# Fitting a minibinder to a DUF3106 protein

A glycine, with no side chain to cover its backbone, lies in a helix at this site on a DUF3106 domain-containing protein from unclassified Chloroflexota. Nonpolar residues surround it, with arginines farther out.

Target sequence: MPTERRPLDSVLSTQVGKSEDEAVAWWKLRMEQIANIPSPTARAGALVPEWRELATLPEASRVALTRARILAVEQLTAEQRDRVFEARAIGAKQVPQAAADESTFIRDKVAPTLPAPLQQRVRDMVDRT

Starting 91-residue minibinder: MDLFDELFEKAKNLDTKEDFEEFLELFKEAAEEIKNMENKIERILYLYSLYFAELIVEELVERNPDDEELREVFEEVEEMLEELEEFLRRQ

Computed backbone of the complex, before any changes:
């Protein structure tokens, strides 16, 4: 089987090594941009490949960036957050293995790093499917 | 409906040889369009759309390991992405 291929124009590689505040600010703008895409399927297309890109990073970088994304999503409006979660749900239906891998990583590696109330909400969300 | 929306819709229901042929043609057309984009932000967005389509096909192959035609579709997608990535790297 050929070696796993990686995205050429990695958006996430530009955020490796940045402070948490910088990563959260960047993620918030990106999540707002995704939430503004009118088509739910197009939103999933913008969101889901980031899961594979995150998986190509060293674990510490993957944890830091995923944590920052979770914190950024908490800063969205309820409407924007619903649109991001809808896109995630579409991704989970279309690419269930990629979604399962991302959920497992979040549950096992990222959630323990979060503040306790957020940790439980994140675990409840990823355990639902 | 734009080219990438058509690509996603076709990827959802890859069943017949006609579906495979139409999907590959849409994928190739999308890859060619990306080659002509000058705006880096726009190019990244559309490249991610192709990676999403790739992931959909990859998982479909994994769920249907005995379907040789579907595996051939995935191999062609991988080849087109590799060529696109090499082209963009030379930019």

The glycine is target G45, and the binder faces it with helix 3. All structures and binding outcomes here are computed, not measured. Each variant alters the reference, the best design so far. Substitutions are always in the binder, and target residues are labelled as such.

## Variant 1

Q: Does predicted binding survive S49F intact?

A: Yes, and it improves. In helix 3, S49 only grazes target G45, whereas F49 rests against target A42, G45 and A46. Binder L45 also gains target A46. These small residues probably leave room for a ring to lie close. S49F enters the reference.

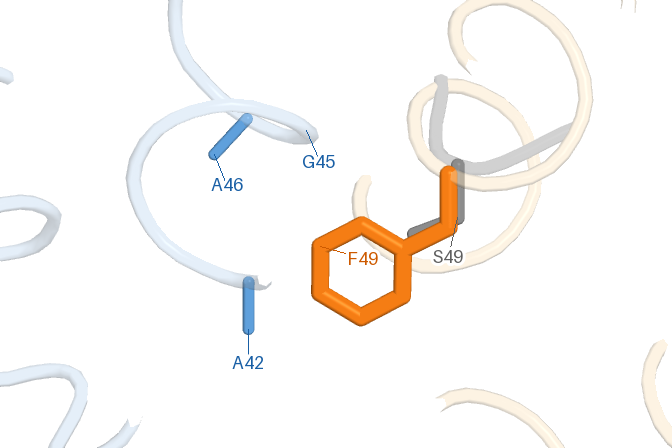
S49F, with the old side chain gray, the new one orange, and target A42, G45 and A46 blue. Each close-up shows one of several predicted models, with close polar atoms joined by dashes; the text follows the consensus of the predictions, so the two can differ.

## Variant 2

Q: How would E78T change engagement with the target?

A: It weakens predicted engagement. E78, in helix 4, forms a salt bridge with target R5, while the short, neutral threonine finds no lasting partner. Losing that charge pair is the likely cost, though binder L45 also leaves target A46.

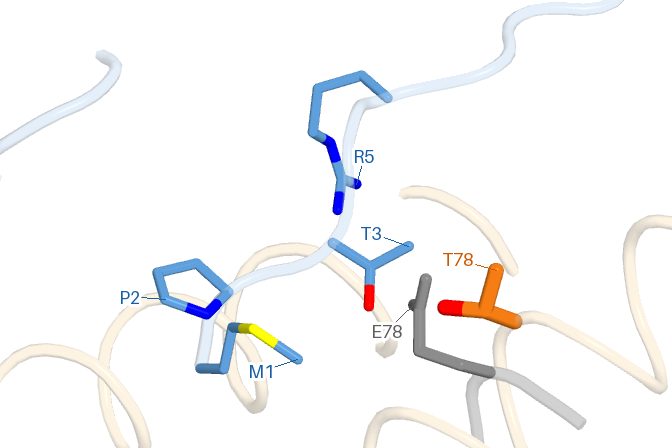
E78T near target M1, P2, T3 and R5.

## Variant 3

Q: Is F52T an upgrade or a downgrade?

A: A predicted downgrade. F52, in helix 3, spans target A44, G45, V48, P49, Q94 and V95. Threonine adds a backbone hydrogen bond to target G45 but loses target A44, Q94 and V95, apparently too small to bridge both segments.

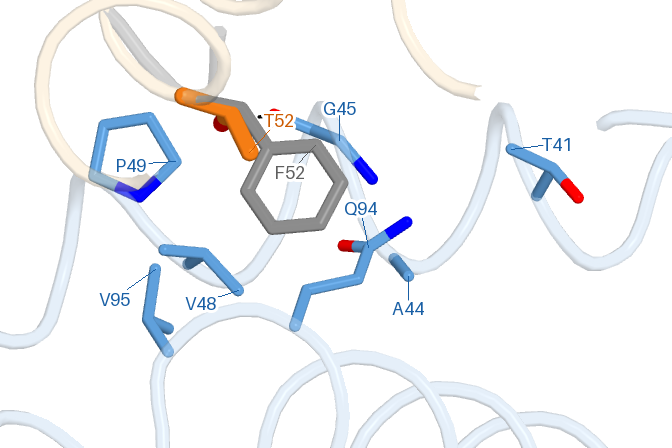
F52T among target A44, G45, V48, P49, Q94 and V95.

## Variant 4

Q: Which way, if any, does binding move with N36S and Y48S?

A: Upward, in the prediction. In helix 3, Y48 touches target A46, P49 and E50 and hydrogen-bonds to target E53. Serine trades these for a hydrogen bond to the backbone of target G45, perhaps allowing a closer fit. Position 36, in helix 2, has no stable contact either way, but neither substitution is tested alone. Both join the reference.

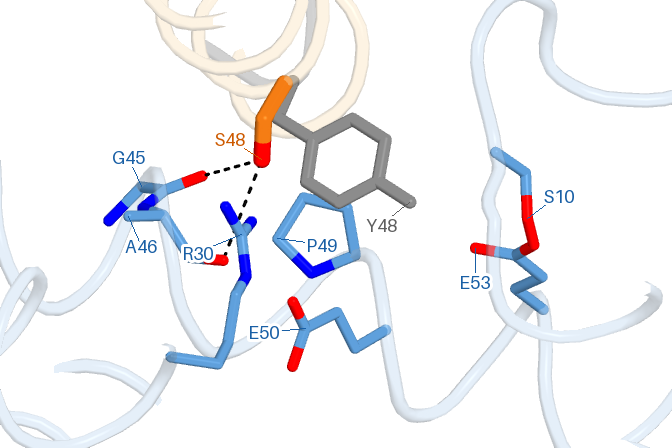
Y48S beside target G45, A46, P49, E50 and E53.

## Variant 5

Q: Does binding hold up under E82H and R89S?

A: Yes, it is predicted to stay about level. Helix 4 gives up E82's glancing touch on target R5 and R89's packing against target L8, so both seem dispensable. The reference stays.

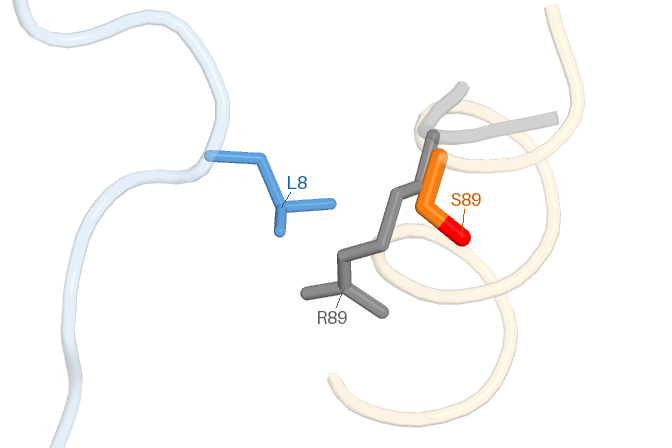
R89S beside target L8.

## Variant 6

Q: What would L45W and F52V do to engagement?

A: They weaken it greatly in the model. In the reference, L45 in helix 3 meets target I37 and A46, and F52 fills the site's center. The variant cannot be placed reliably, so its contacts are unknown. Crowding by tryptophan, loss of the central ring, or both could be responsible.

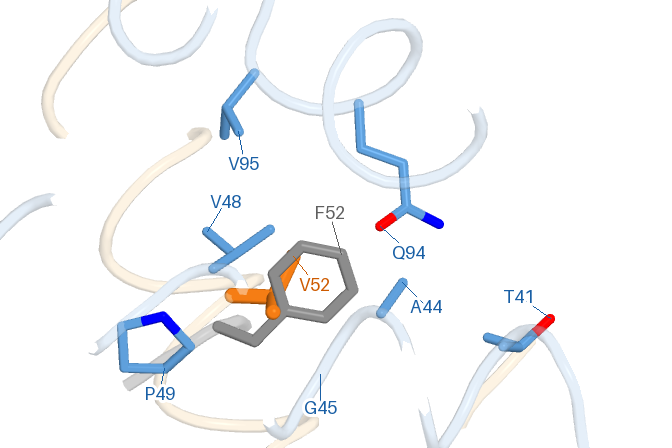
F52V with target G45, V48, P49, Q94 and V95.

## Variant 7

Q: Is E59I a step up or down?

A: A large step down in predicted binding. E59, in helix 3, lies along target V95, P96 and Q97 and hydrogen-bonds to the backbone of target Q97 and A98. No trustworthy arrangement emerges with isoleucine. Its side chain cannot accept hydrogen bonds, which suggests a lost anchor.

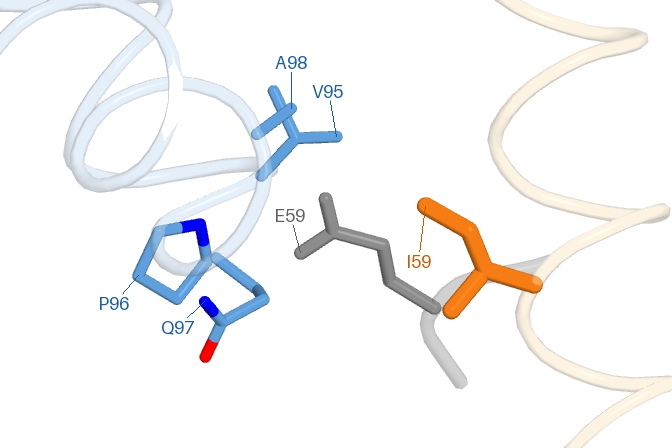
E59I with target V95, P96, Q97 and A98.

## Variant 8

Q: In which direction, if any, does R89N shift binding?

A: In neither, by prediction. Asparagine drops the helix 4 contact with target L8, as serine did, while binder E85 picks up target P7. Arginine again seems unnecessary here, and the reference stays.

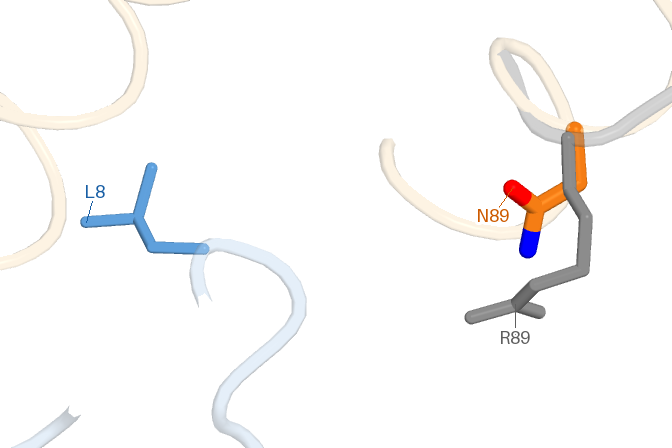
R89N beside target L8.

## Variant 9

Q: Does binding come through F52S intact?

A: No, predicted binding falls sharply. Serine keeps only target G45 and P49 of the ring's partners, and binder S48 loses its hydrogen bond. As with threonine, a small polar side chain probably leaves this largely nonpolar hollow underfilled.

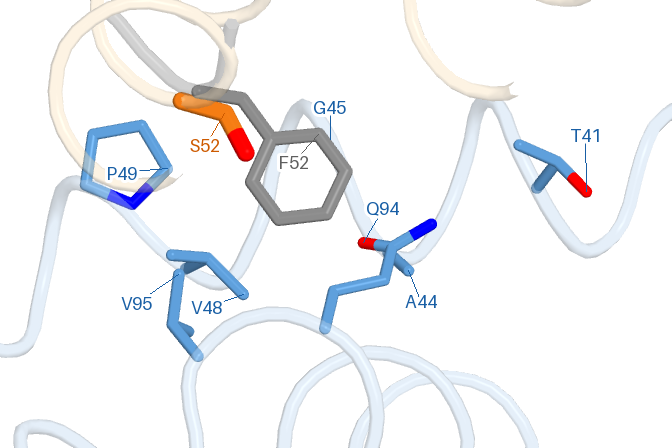
F52S among target A44, G45, V48, P49, Q94 and V95.

## Variant 10

Q: How would L45V and E85S affect engagement?

A: They weaken modelled engagement severely. Valine keeps target I37 but loses target A46, while serine removes a salt bridge from helix 4 to target R5. Other contacts shift too. Reduced packing and lost charge pairing are both plausible causes, and this variant cannot separate them.

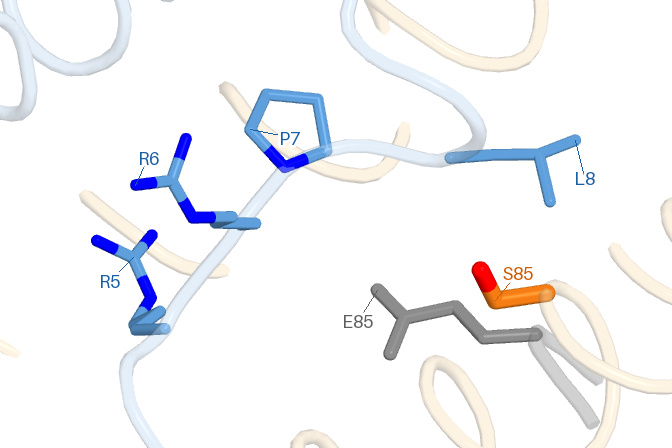
E85S near target R5, R6, P7 and L8.

## Variant 11

Q: Is Y51W with E82M an upgrade or a downgrade?

A: A computed downgrade. Y51, in helix 3, touches target P7 and P49 and hydrogen-bonds to the backbone of target L8. Tryptophan meets target R5 and P49 without that bond. The missing hydroxyl may matter, although M82 also loses a faint contact with target R5.

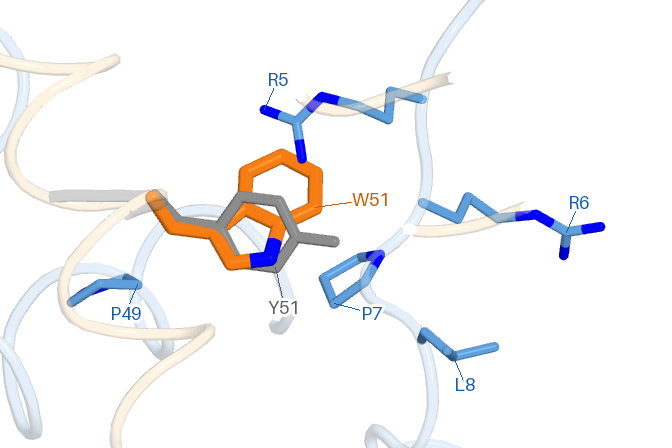
Y51W beside target R5, P7, L8 and P49.

## Variant 12

Q: Where do L47V and F49L take binding?

A: Downward, in the prediction. Both helix 3 side chains shrink: position 47 loses target L8, and position 49 keeps target A42 and G45 but loses target A46. Thinner nonpolar coverage at either position could explain it.

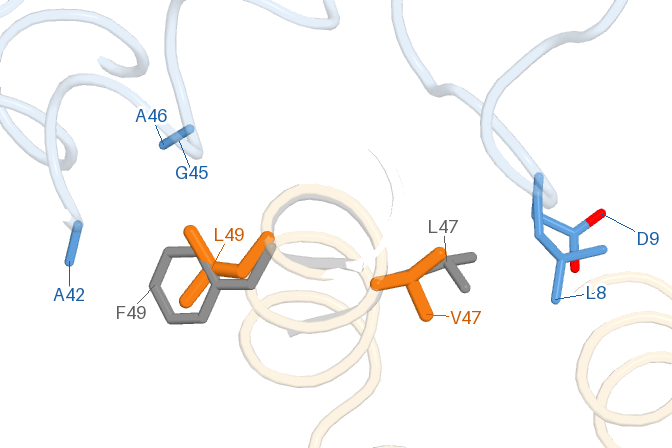
F49L and L47V with target L8, D9, A42, G45 and A46.

## Variant 13

Q: Does binding survive I44H intact?

A: Yes, essentially intact in the model. Histidine, in helix 3, retains target D9 and adds target V11. Meanwhile binder S48 loses its hydrogen bond and binder L55 leaves target V95 and A98. These changes may cancel or simply matter little. The reference stays.

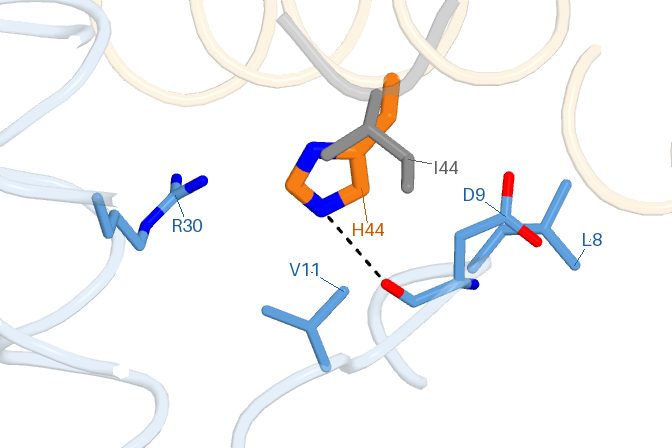
I44H near target L8, D9, V11 and R30.

## Variant 14

Q: How would L55M alter engagement?

A: It strengthens predicted engagement. Leucine, in helix 3, touches target V95 and A98, contacts that come and go between variants. Methionine instead reaches target V48, P49 and R52. Its flexible, unbranched chain probably fits better against that helix. L55M joins the reference.

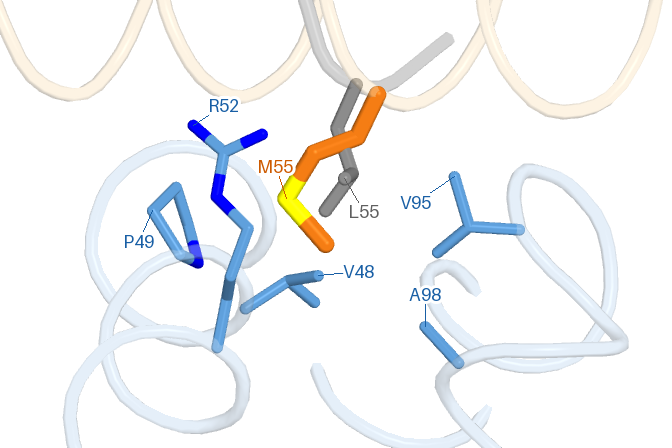
L55M among target V48, P49, R52, V95 and A98.

## Variant 15

Q: Is F52Y a gain or a loss for binding?

A: Neither; it is a predicted sideways move. Tyrosine preserves most of the ring's packing, loses target V95 and hydrogen-bonds to target Q94. Either aromatic ring appears to fill the space. The reference keeps F52.

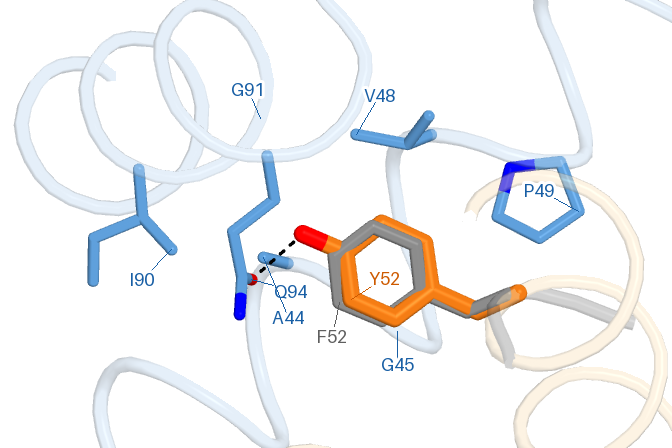
F52Y among target A44, G45, V48, P49 and Q94.

## Variant 16

Q: Which way, if any, does M55E move binding?

A: Downward, as computed. Glutamate forms a salt bridge with target R52 but abandons target V48 and P49. The charge pair apparently cannot replace that nonpolar packing, perhaps because binder E54 and E58 already pair with this arginine in the reference.

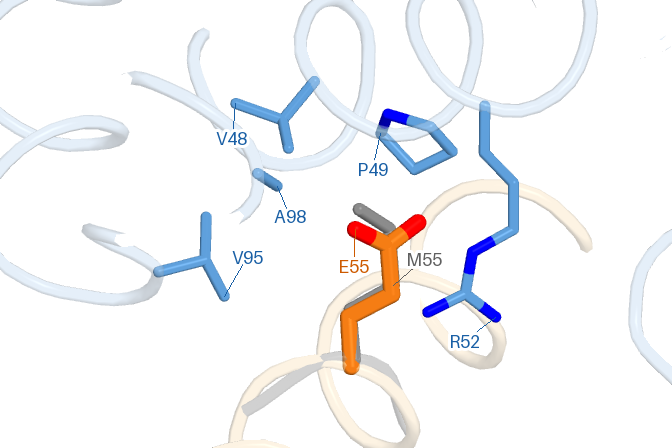
M55E beside target V48, P49 and R52.

## Variant 17

Q: Does binding withstand K40Y?

A: Yes, the prediction hardly changes. Neither side chain at this helix 3 position makes a persistent target contact, which likely explains the indifference. The reference stays.

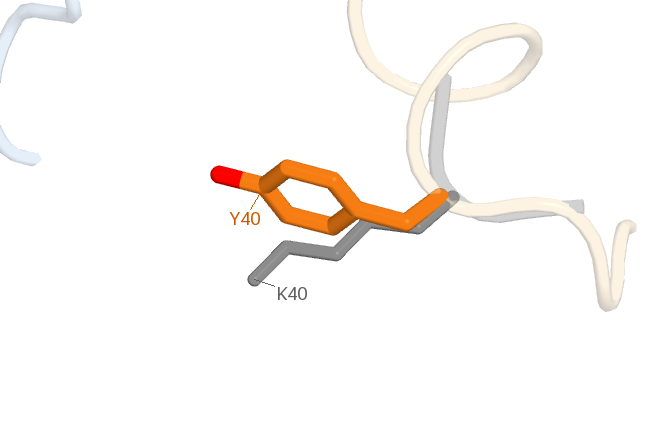
K40Y, with no target residue near enough to draw.

## What does this target want from a binder?

The best design carries N36S, Y48S, S49F and L55M. Its predicted binding is far better than the starting design's, and its interface is modelled with confidence.

Final sequence: MDLFDELFEKAKNLDTKEDFEEFLELFKEAAEEIKSMENKIERILYLSFLYFAEMIVEELVERNPDDEELREVFEEVEEMLEELEEFLRRQ

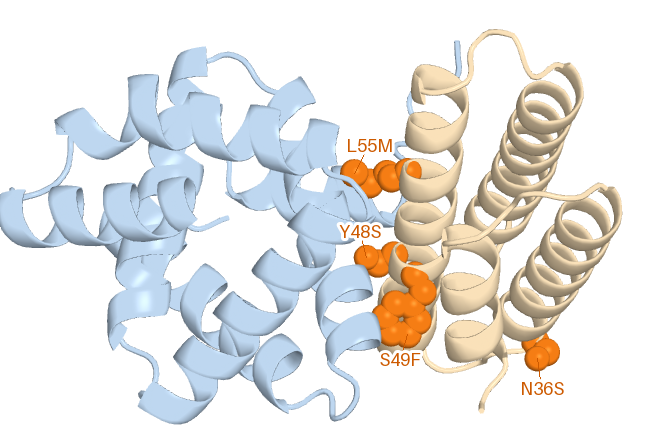
The final complex, with the target pale blue, the binder pale orange and substituted side chains as orange spheres.

The predictions favor a helix that covers the surface around target G45. That means phenylalanine at binder position 49, phenylalanine or tyrosine at 52, and methionine at 55 reaching target V48 and P49. Serine suits position 48, though it is tested only alongside N36S.

Around that core, they favor glutamate: binder E59 for the backbone of target Q97 and A98, and E78, possibly with E85, near target R5, although neither of those salt bridges persists in the final model. Binder L45, L47 and Y51 seem worth keeping, on evidence from paired substitutions only.

They disfavor small side chains at binder position 52, a nonpolar replacement for E59, and trading the packing at 55 for another charge.